Mutational analysis of a minibinder against a Streptomyces PepSY domain-containing protein

The target is a PepSY domain-containing protein from Streptomyces, possibly represented here by a single domain. The binding site lies mainly along one helix, the short strand that follows it and the start of a second helix, and mixes charged side chains with nonpolar ones. All structures and effects on binding described below come from calculation, and none from experiment.

Target sequence: MTGPLTSTTDRRRARSTRRARGTRPVRGTGVSALAVAGALLATGAACEGPPPSPHPEVLPQVEAPYERAVRMALDEVPGSRLVSVTLRRVSDPRPVWYTRVAARDGTLHAVRVEAVHGRLLGTAVPDGQSAADKERVATLVASAKVLPEAAVEQVKGPEFGKVSGIRLEWDRRHEAVWRVEVTTVRRDDTQTYLVDAVTKDVLDRRTGSPA

Starting binder, 72 residues: MRIVLRPKEDGYGRDYFRLTLEVDGRDYLVVGPAESPRDYEAVRALMALLPPEQRRELSAALEDAWRRHFAR

Co-folded model of the target and the binder:
């Protein structure tokens, strides 16, 4: 690890925009009004006809959340860490979580979980992973000090949709970041958040990210 | 028939357990990994699709396994 990049990251974390002025907004009260409404009716409204609500259910067919897919993948590959989890086939009645985890040596394993009931569909070790590829992946996952779920918690807000993707990647400054993709009430609309995988600082928020 | 919690540790050093169904001395995976009371809520939601008798059995087994694994 090079010292200048680490020092730069720490200094940027000091900026007050991290609203981590030591206190998660005690003003989170404004958030709770919308969160309460969402928490009450997060289930599949299709069972008894959808009740009228101020927040239409996002991706109601996706009853197995990303956490389920991630945990199944981590369980399939002992000692592994998350590289990515992505919801695919969102227009299909049976969407699929595609998860990639890195074994200790950096070998990627692909794990597929159907998103309705959270059942394992299969695992594979993708072809063509050179020793250099594995080393780069091992370095990346080792650089992340922030858990993927913790990164998601940093970006949750009042109209938070449903997480549809999480990916660990290097940013332009070679800092490890979690990219969190959230599908909102409009199926075609996603919000993308970048969270520093060491400091937990929210680095970027975008709407309508490219596919 | 018995639900068994198998202790595991993930690559982040987090303790969790795998829920298995033991039938005739053989393990069948019933529910994937679980690591917290929130995981029990997700498991209970999935169990709502089970007949009432099986749901009660699994709920009791989960509470018993949790107690054995996380007894202070």
């Amino acid at each position: 690890m090079t010292g200048p990049l680490t020092s730069t990251t720490d200094r940027r974390r000091a900026r007050s925009t991290r609203r981590a002025r030591g206190t998660r907004p005690v003003r989170g009260t404004g958030v709770s009004a919308l969160a309460v409404a969402g928490a009450l009716l997060a289930t599949g409204a299709a069972c008894e006809g959808p009740p009228p609500s101020p927040h239409p259910e996002v991706l109601p067919q996706v009853e197995a959340p990303y956490e389920r897919a991630v945990r199944m993948a981590l369980d399939e590959v002992p000692g592994s860490r998350l590289v990515s989890v992505t919801l695919r086939r969102v227009s299909d009645p049976r969407p699929v979580w595609y998860t990639r985890v890195a074994a200790r040596d950096g070998t990627l394993h692909a794990v597929r979980v159907e998103a309705v009931h959270g059942r394992l569909l299969g695992t594979a070790v993708p072809d063509g992973q050179s020793a250099a590829d594995k080393e780069r992946v091992a370095t990346l996952v080792a650089s992340a000090k922030v858990l993927p779920e913790a990164a998601v918690e940093q970006v949750k807000g009042p109209e938070f949709g449903k997480v549809s993707g999480i990916r660990l990647e290097w940013d332009r400054r070679h800092e490890a970041v979690w990219r969190v993709e959230v599908t909102t009430v409009r199926r075609d609309d996603t919000q993308t958040y970048l969270v520093d995988a060491v400091t937990k600082d929210v680095l970027d928020r975008r709407t309508g990210s490219p596919a | 028939m018995r639900i068994v919690l198998r202790p595991k540790e993930d690559g982040y050093g987090r303790d969790y357990f795998r829920l298995t169904l033991e039938v005739d001395g053989r393990d069948y995976l019933v529910v994937g990994p679980a690591e917290s009371p929130r995981d029990y809520e997700a498991v209970r939601a999935l169990m709502a699709l089970l007949p009432p008798e099986q749901r009660r059995e699994l709920s009791a087994a989960l509470e018993d396994a949790w107690r054995r694994h996380f007894a202070r």

In the starting model, binder Gly11 and Tyr12 lie in a loop against target Ser80 to Leu82. Binder Arg14 pairs with target Glu149, while binder Tyr16 and Arg18 converge on target Asp75, and binder Pro33 and Glu35 meet target Arg71. Each mutant is built on and compared with the running best, initially this design.

1. The first mutant changes arginine 14 to phenylalanine and glutamate 35 to glycine. Arg14 lies on target Leu147 and forms a salt bridge with Glu149, despite the like charge of nearby Arg71; binder Glu35 packs and pairs with that arginine. Predicted binding is far weaker, and no reliable pose emerges. Both mutations remove a salt bridge, so either could be responsible.

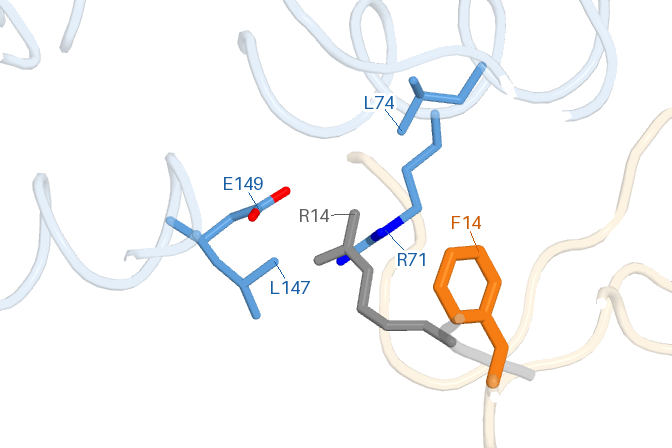
Arginine 14 to phenylalanine, overlaid near target Arg71, Leu147 and Glu149, with the old side chain gray, the new one orange and target residues blue. Each close-up shows one of several predicted models, with close polar atoms joined by dashes; some don't hold up in repeat predictions, and the text doesn't count them.

2. Glutamate 35, the partner of target Arg71, is shortened to aspartate, and arginine 38, a loop residue without steady contact, is changed to alanine. The calculation favors this mutant, which becomes the running best. In a new pose, Asp35 keeps the salt bridge without the packing, and Ala38 remains free. Removing a positive charge may suit this arginine-rich site, though the two effects cannot be separated.

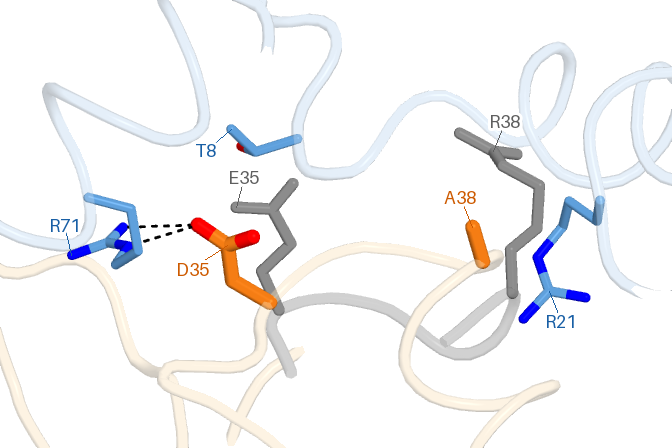
Glutamate 35 to aspartate and arginine 38 to alanine, overlaid near target Thr8, Arg21 and Arg71.

3. Next come lysine 8 to tyrosine and glutamate 41 to aspartate. Lys8, in the first strand, grazes target Asp75; Glu41, in the first helix, has no lasting contact. The mutant ranks far lower and cannot be placed with confidence. Tyrosine removes a positive charge near Asp75, and aspartate suits helices less well than glutamate, so both are plausible causes.

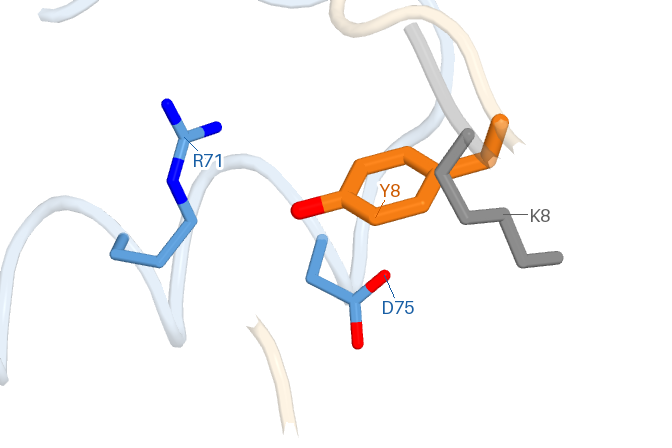
Lysine 8 to tyrosine, overlaid near target Arg71 and Asp75.

4. Tyrosine 40 to aspartate, in a loop, is combined with glutamine 54 to arginine, in the second helix. Neither original residue touches the target steadily. The mutant is predicted to bind more tightly, and both mutations are carried forward. The pose changes, but the new side chains also lack partners, leaving the gain unexplained by their contacts.

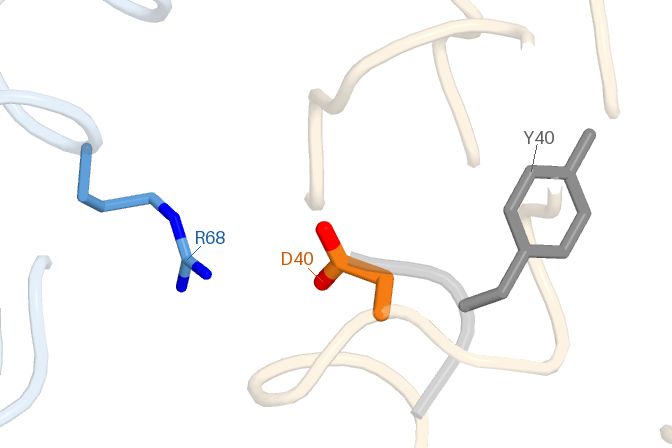
Tyrosine 40 to aspartate, overlaid near target Arg68.

5. This mutant carries tyrosine 12 to aspartate and valine 31 to isoleucine. Tyr12 nestles among target Leu74, Arg81, Leu147 and Pro148 and hydrogen-bonds to the Leu82 backbone. Val31, in the third strand, rests on target Arg71, Met72 and Asp75. The pair is strongly disfavored by the calculation, with no dependable pose. A short, charged side chain in a largely nonpolar pocket is the likelier problem, although isoleucine could also crowd the target helix.

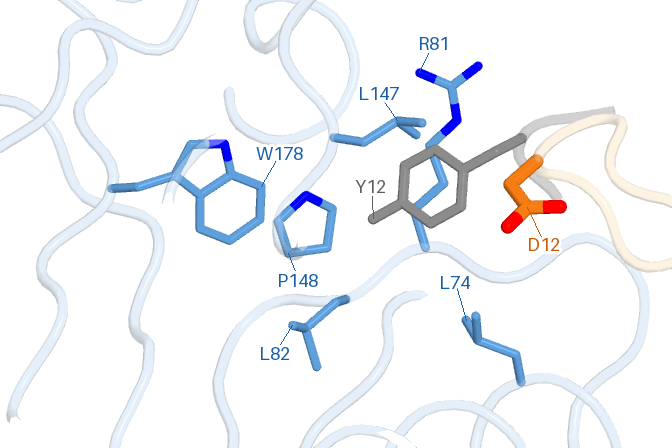
Tyrosine 12 to aspartate, overlaid among target Leu74, Arg81, Leu82, Leu147, Pro148 and Trp178.

6. The same pocket residue is changed, tyrosine 12 to glutamine, along with arginine 18 to asparagine. Arg18 packs against target Asp75 and forms a salt bridge with it. Predicted binding is much weaker, and the binder's placement is uncertain. Glutamine can hydrogen-bond but lacks a broad ring, while asparagine lacks arginine's reach and charge; both losses probably matter.

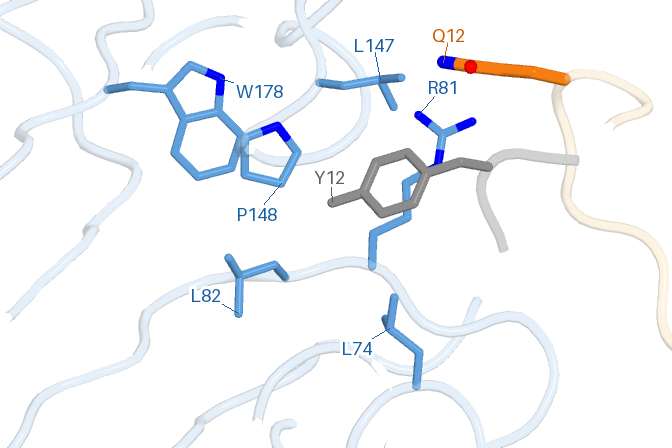
Tyrosine 12 to glutamine, overlaid among target Leu74, Arg81, Leu82, Leu147 and Pro148.

7. Two mutations fall in the second helix, alanine 65 to phenylalanine and arginine 67 to glutamate, at positions without steady target contact. The mutant ranks higher and takes over as the running best. It adopts another pose, in which neither new residue gains a lasting partner. The charge reversal might complement target Arg11, Arg12 and Arg15 at a distance, but no contact establishes this, and Phe65 may contribute.

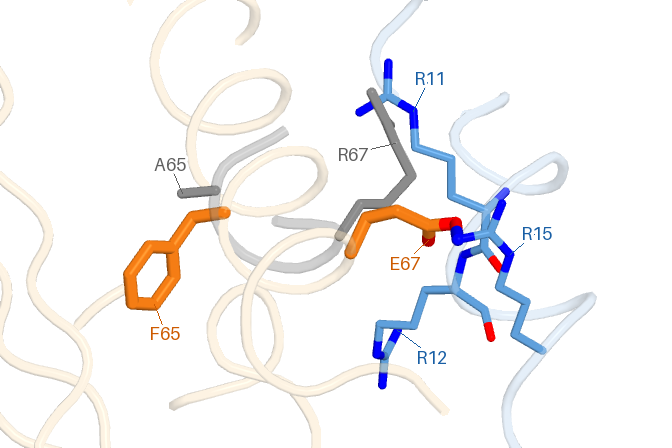
Arginine 67 to glutamate and alanine 65 to phenylalanine, overlaid near target Arg11, Arg12 and Arg15.

8. Tyrosine 12 to histidine alters the residue filling the pocket between target Leu74 and Pro148, and glutamate 67 to aspartate alters one with no steady contact. The mutant is predicted to bind far more weakly and yields no credible pose. Histidine is aromatic, but probably too small and polar to fill the pocket and reach the Leu82 backbone. All three replacements of Tyr12 fare badly, which implicates it even though each has a companion mutation.

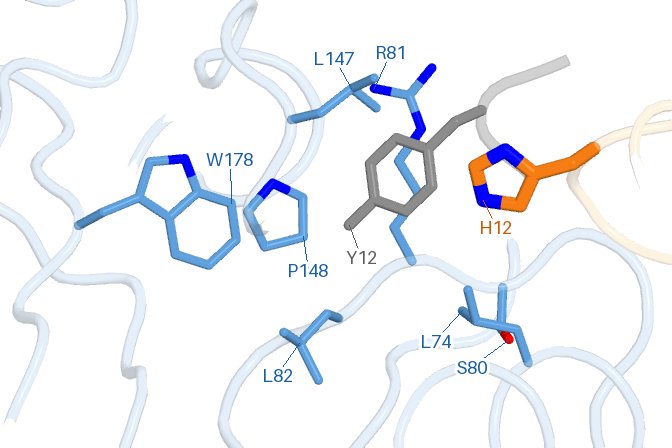
Tyrosine 12 to histidine, overlaid among target Leu74, Arg81, Leu82, Leu147 and Pro148.

9. Lysine 8, in light contact with target Asp75, is changed to serine, and glutamate 67, still unpartnered, to isoleucine. The calculation heavily disfavors the result. In the altered pose, Ser8 does hydrogen-bond to Asp75, while Ile67 finds no steady contact. The added bond evidently does not compensate, perhaps because charge is lost at one or both positions.

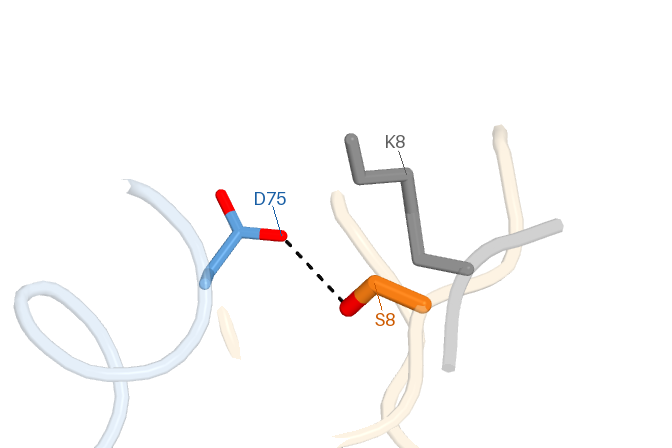
Lysine 8 to serine beside target Asp75.

10. Glycine 11 to tyrosine accompanies tryptophan 66 to glutamate. The Gly11 backbone hydrogen-bonds to the backbone of target Ser80 and to Arg81, whereas Trp66 only brushes target Arg11. This mutant ranks much lower. The binder repositions, with Tyr11 lying on target Gly79 and Arg81, the hydrogen bonds gone and Glu66 out of contact. Glycine probably permits a close approach or loop conformation that larger residues prevent, though losing tryptophan could also unsettle the binder's fold.

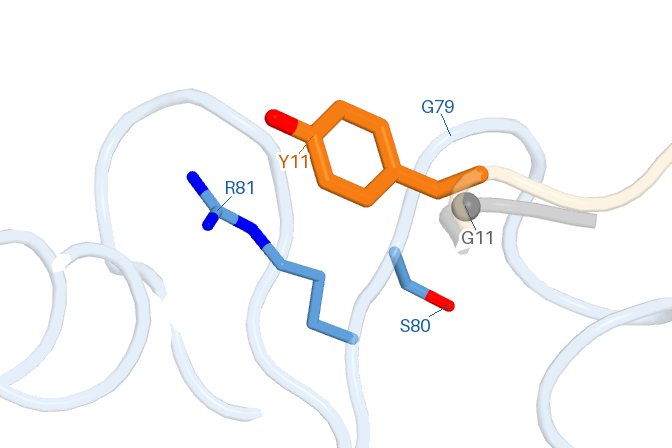
Glycine 11 to tyrosine beside target Gly79, Ser80 and Arg81.

11. Here glycine 11 to arginine is paired with valine 31 to methionine, affecting the backbone bonds to target Ser80 and Arg81 and the packing on Arg71, Met72 and Asp75. Predicted binding is far weaker, with no well-defined pose. Arginine brings bulk to the loop and like charge toward target Arg81, and methionine may be too long for the space valine occupies.

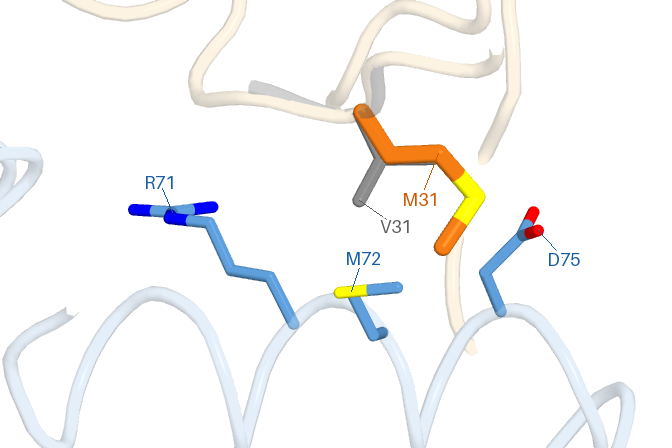
Valine 31 to methionine, overlaid against target Arg71, Met72 and Asp75.

12. The mutations are lysine 8 to arginine, at the edge of target Asp75, and leucine 49 to tyrosine, at a first-helix position with no steady contact. The ranking is essentially unchanged, and the running best is retained. In a different pose, Arg8 forms a salt bridge with Asp75 and Tyr49 stays unengaged. Keeping the positive charge may explain why arginine is tolerated where the tyrosine and serine mutants fall, but the new bridge brings no evident net gain.

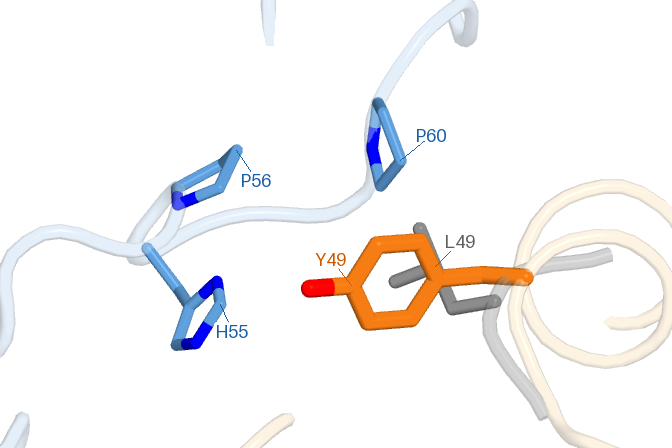
Leucine 49 to tyrosine, overlaid near target His55, Pro56 and Pro60.

13. Tyrosine 28 to tryptophan and alanine 71 to aspartate replace binder residues that lightly touch target Val36 and Arg15, respectively. The mutant is predicted to bind more weakly. The pose differs: Trp28 skims target Arg119 instead, and Asp71 has no steady partner. The larger ring may disturb the fit, but such marginal contacts offer little explanation.

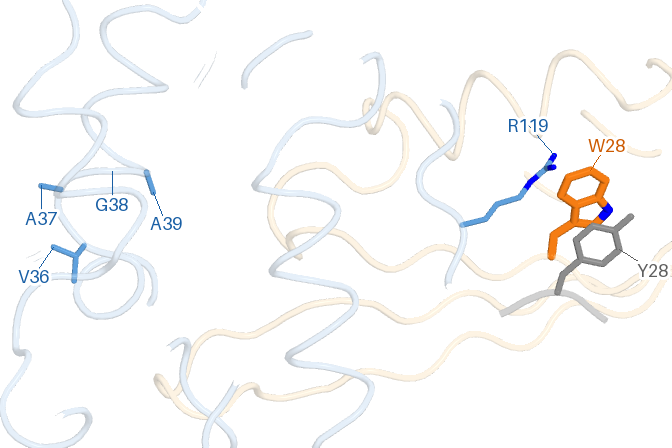
Tyrosine 28 to tryptophan near target Val36, Ala37 and Arg119.

14. Glutamate 41 to glutamine and arginine 56 to histidine change one position in each helix, neither in steady contact. Predicted binding is about the same, so the mutations are not kept. Both positions remain free, although the pose shifts and the backbone of binder Leu29 gains a hydrogen bond to target Arg68. The charges at these two positions appear dispensable, at least when removed together.

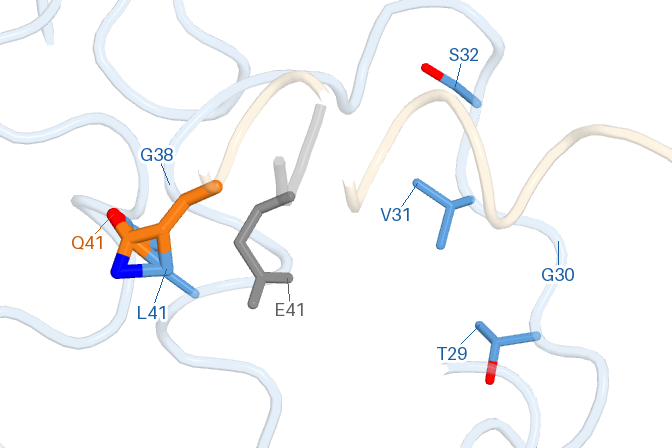
Glutamate 41 to glutamine near target Thr29 to Ser32, Gly38 and Leu41.

15. The second strand receives arginine 14 to methionine and tyrosine 16 to histidine. Arg14 engages target Leu147 and Glu149, and Tyr16 both packs on and hydrogen-bonds to target Asp75. The mutant is strongly disfavored and has no trustworthy pose. Methionine, like phenylalanine earlier, offers nonpolar surface but cannot pair with Glu149, suggesting that the charge matters. Histidine may also fall short of Asp75.

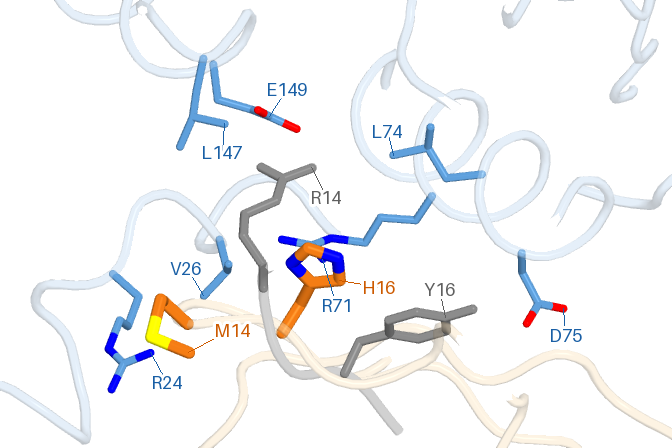
Arginine 14 to methionine and tyrosine 16 to histidine, overlaid near target Arg71, Asp75, Leu147 and Glu149.

16. Leucine 29, which just reaches target Arg68, is changed to phenylalanine, and aspartate 40, which has no steady contact, to leucine. The mutant ranks far below the running best. Phe29 packs on target Met72 in a changed pose, while Leu40 remains unpartnered. The ring may displace the binder, or position 40 may prefer aspartate to nonpolar residues such as leucine and the original tyrosine.

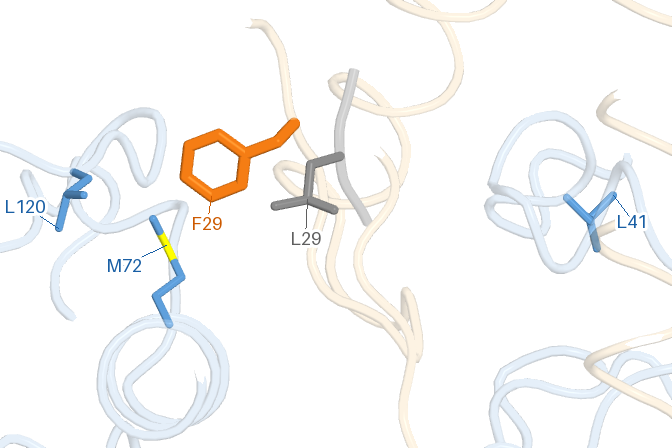
Leucine 29 to phenylalanine near target Leu41, Met72 and Leu120.

17. Arginine 56 to isoleucine and glutamate 63 to valine both lie in the second helix. Arg56 has no lasting contact, and Glu63 grazes target Arg11. The calculation shows no clear preference, and the running best stands. Neither new residue holds a contact in the resulting, different pose, suggesting that the touch on Arg11 contributes little and that position 56 is permissive.

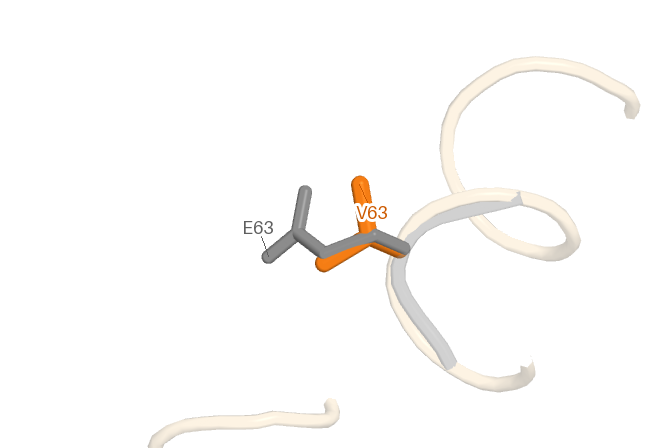
Glutamate 63 to valine in an overlay, with no target residue close enough to be drawn.

18. Lysine 8 to proline is combined with leucine 46 to tryptophan. Lys8 lightly contacts target Asp75, and Leu46, in the first helix, packs on target Val36. Predicted binding is much weaker, and no pose is convincing. Proline removes the positive charge and may distort the strand, while tryptophan may be too bulky against Val36.

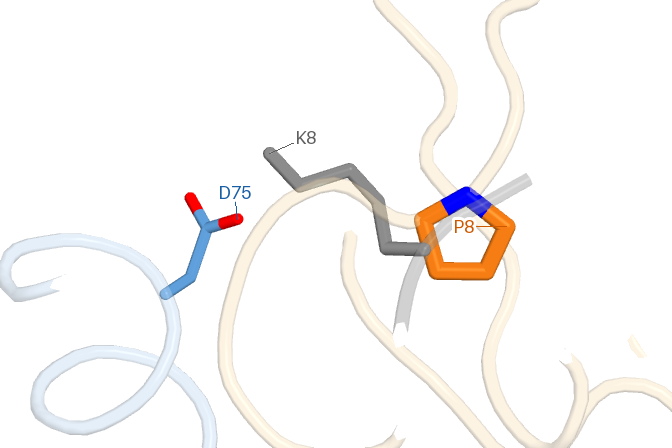
Lysine 8 to proline, overlaid near target Asp75.

The best design overall is mutant 7, which ranks far above the start and has a confidently predicted interface. It carries Asp35, Ala38, Asp40, Arg54, Phe65 and Glu67.

Final sequence: MRIVLRPKEDGYGRDYFRLTLEVDGRDYLVVGPADSPADDEAVRALMALLPPERRRELSAALEDFWERHFAR

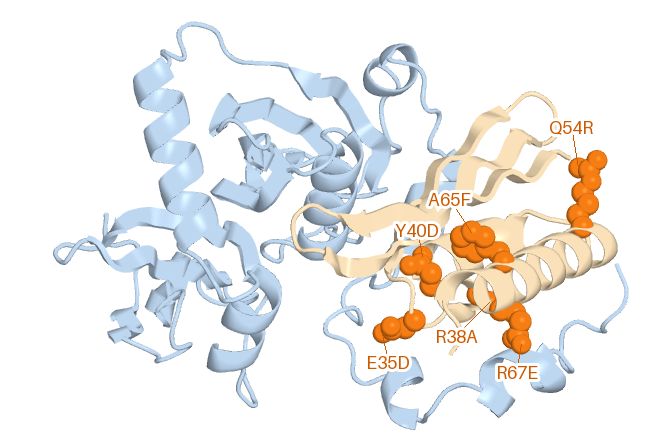
The final complex, with the target pale blue, the binder pale orange and side chains that differ from the start as orange spheres.

None of these six residues is among the main contacts of the final model, including Asp35, despite its earlier salt bridge. The predicted gains therefore seem indirect, perhaps arising from charge distribution or the binder's positioning.

The predictions favor a binder that keeps glycine at position 11 for backbone bonding to target Ser80 and Arg81, and tyrosine at 12 to fill the pocket of Leu74, Arg81, Leu147 and Pro148 while bonding to Leu82. They favor arginine at 14 for target Glu149, and tyrosine at 16 with arginine at 18 for target Asp75, with lysine or arginine nearby at 8. Modest nonpolar side chains complete the modelled interface, binder Val31 and Pro33 on the Arg71 helix and Leu46 on target Val36, while binder Asp10 rests on target Leu74. Because mutations come in pairs, each preference is an inference. The calculations argue against bulk at 11, smaller polar residues at 12, loss of positive charge at 8, 14 or 18, and enlargement at 29, 31 or 46, and they give no reason to equate an added contact with tighter predicted binding.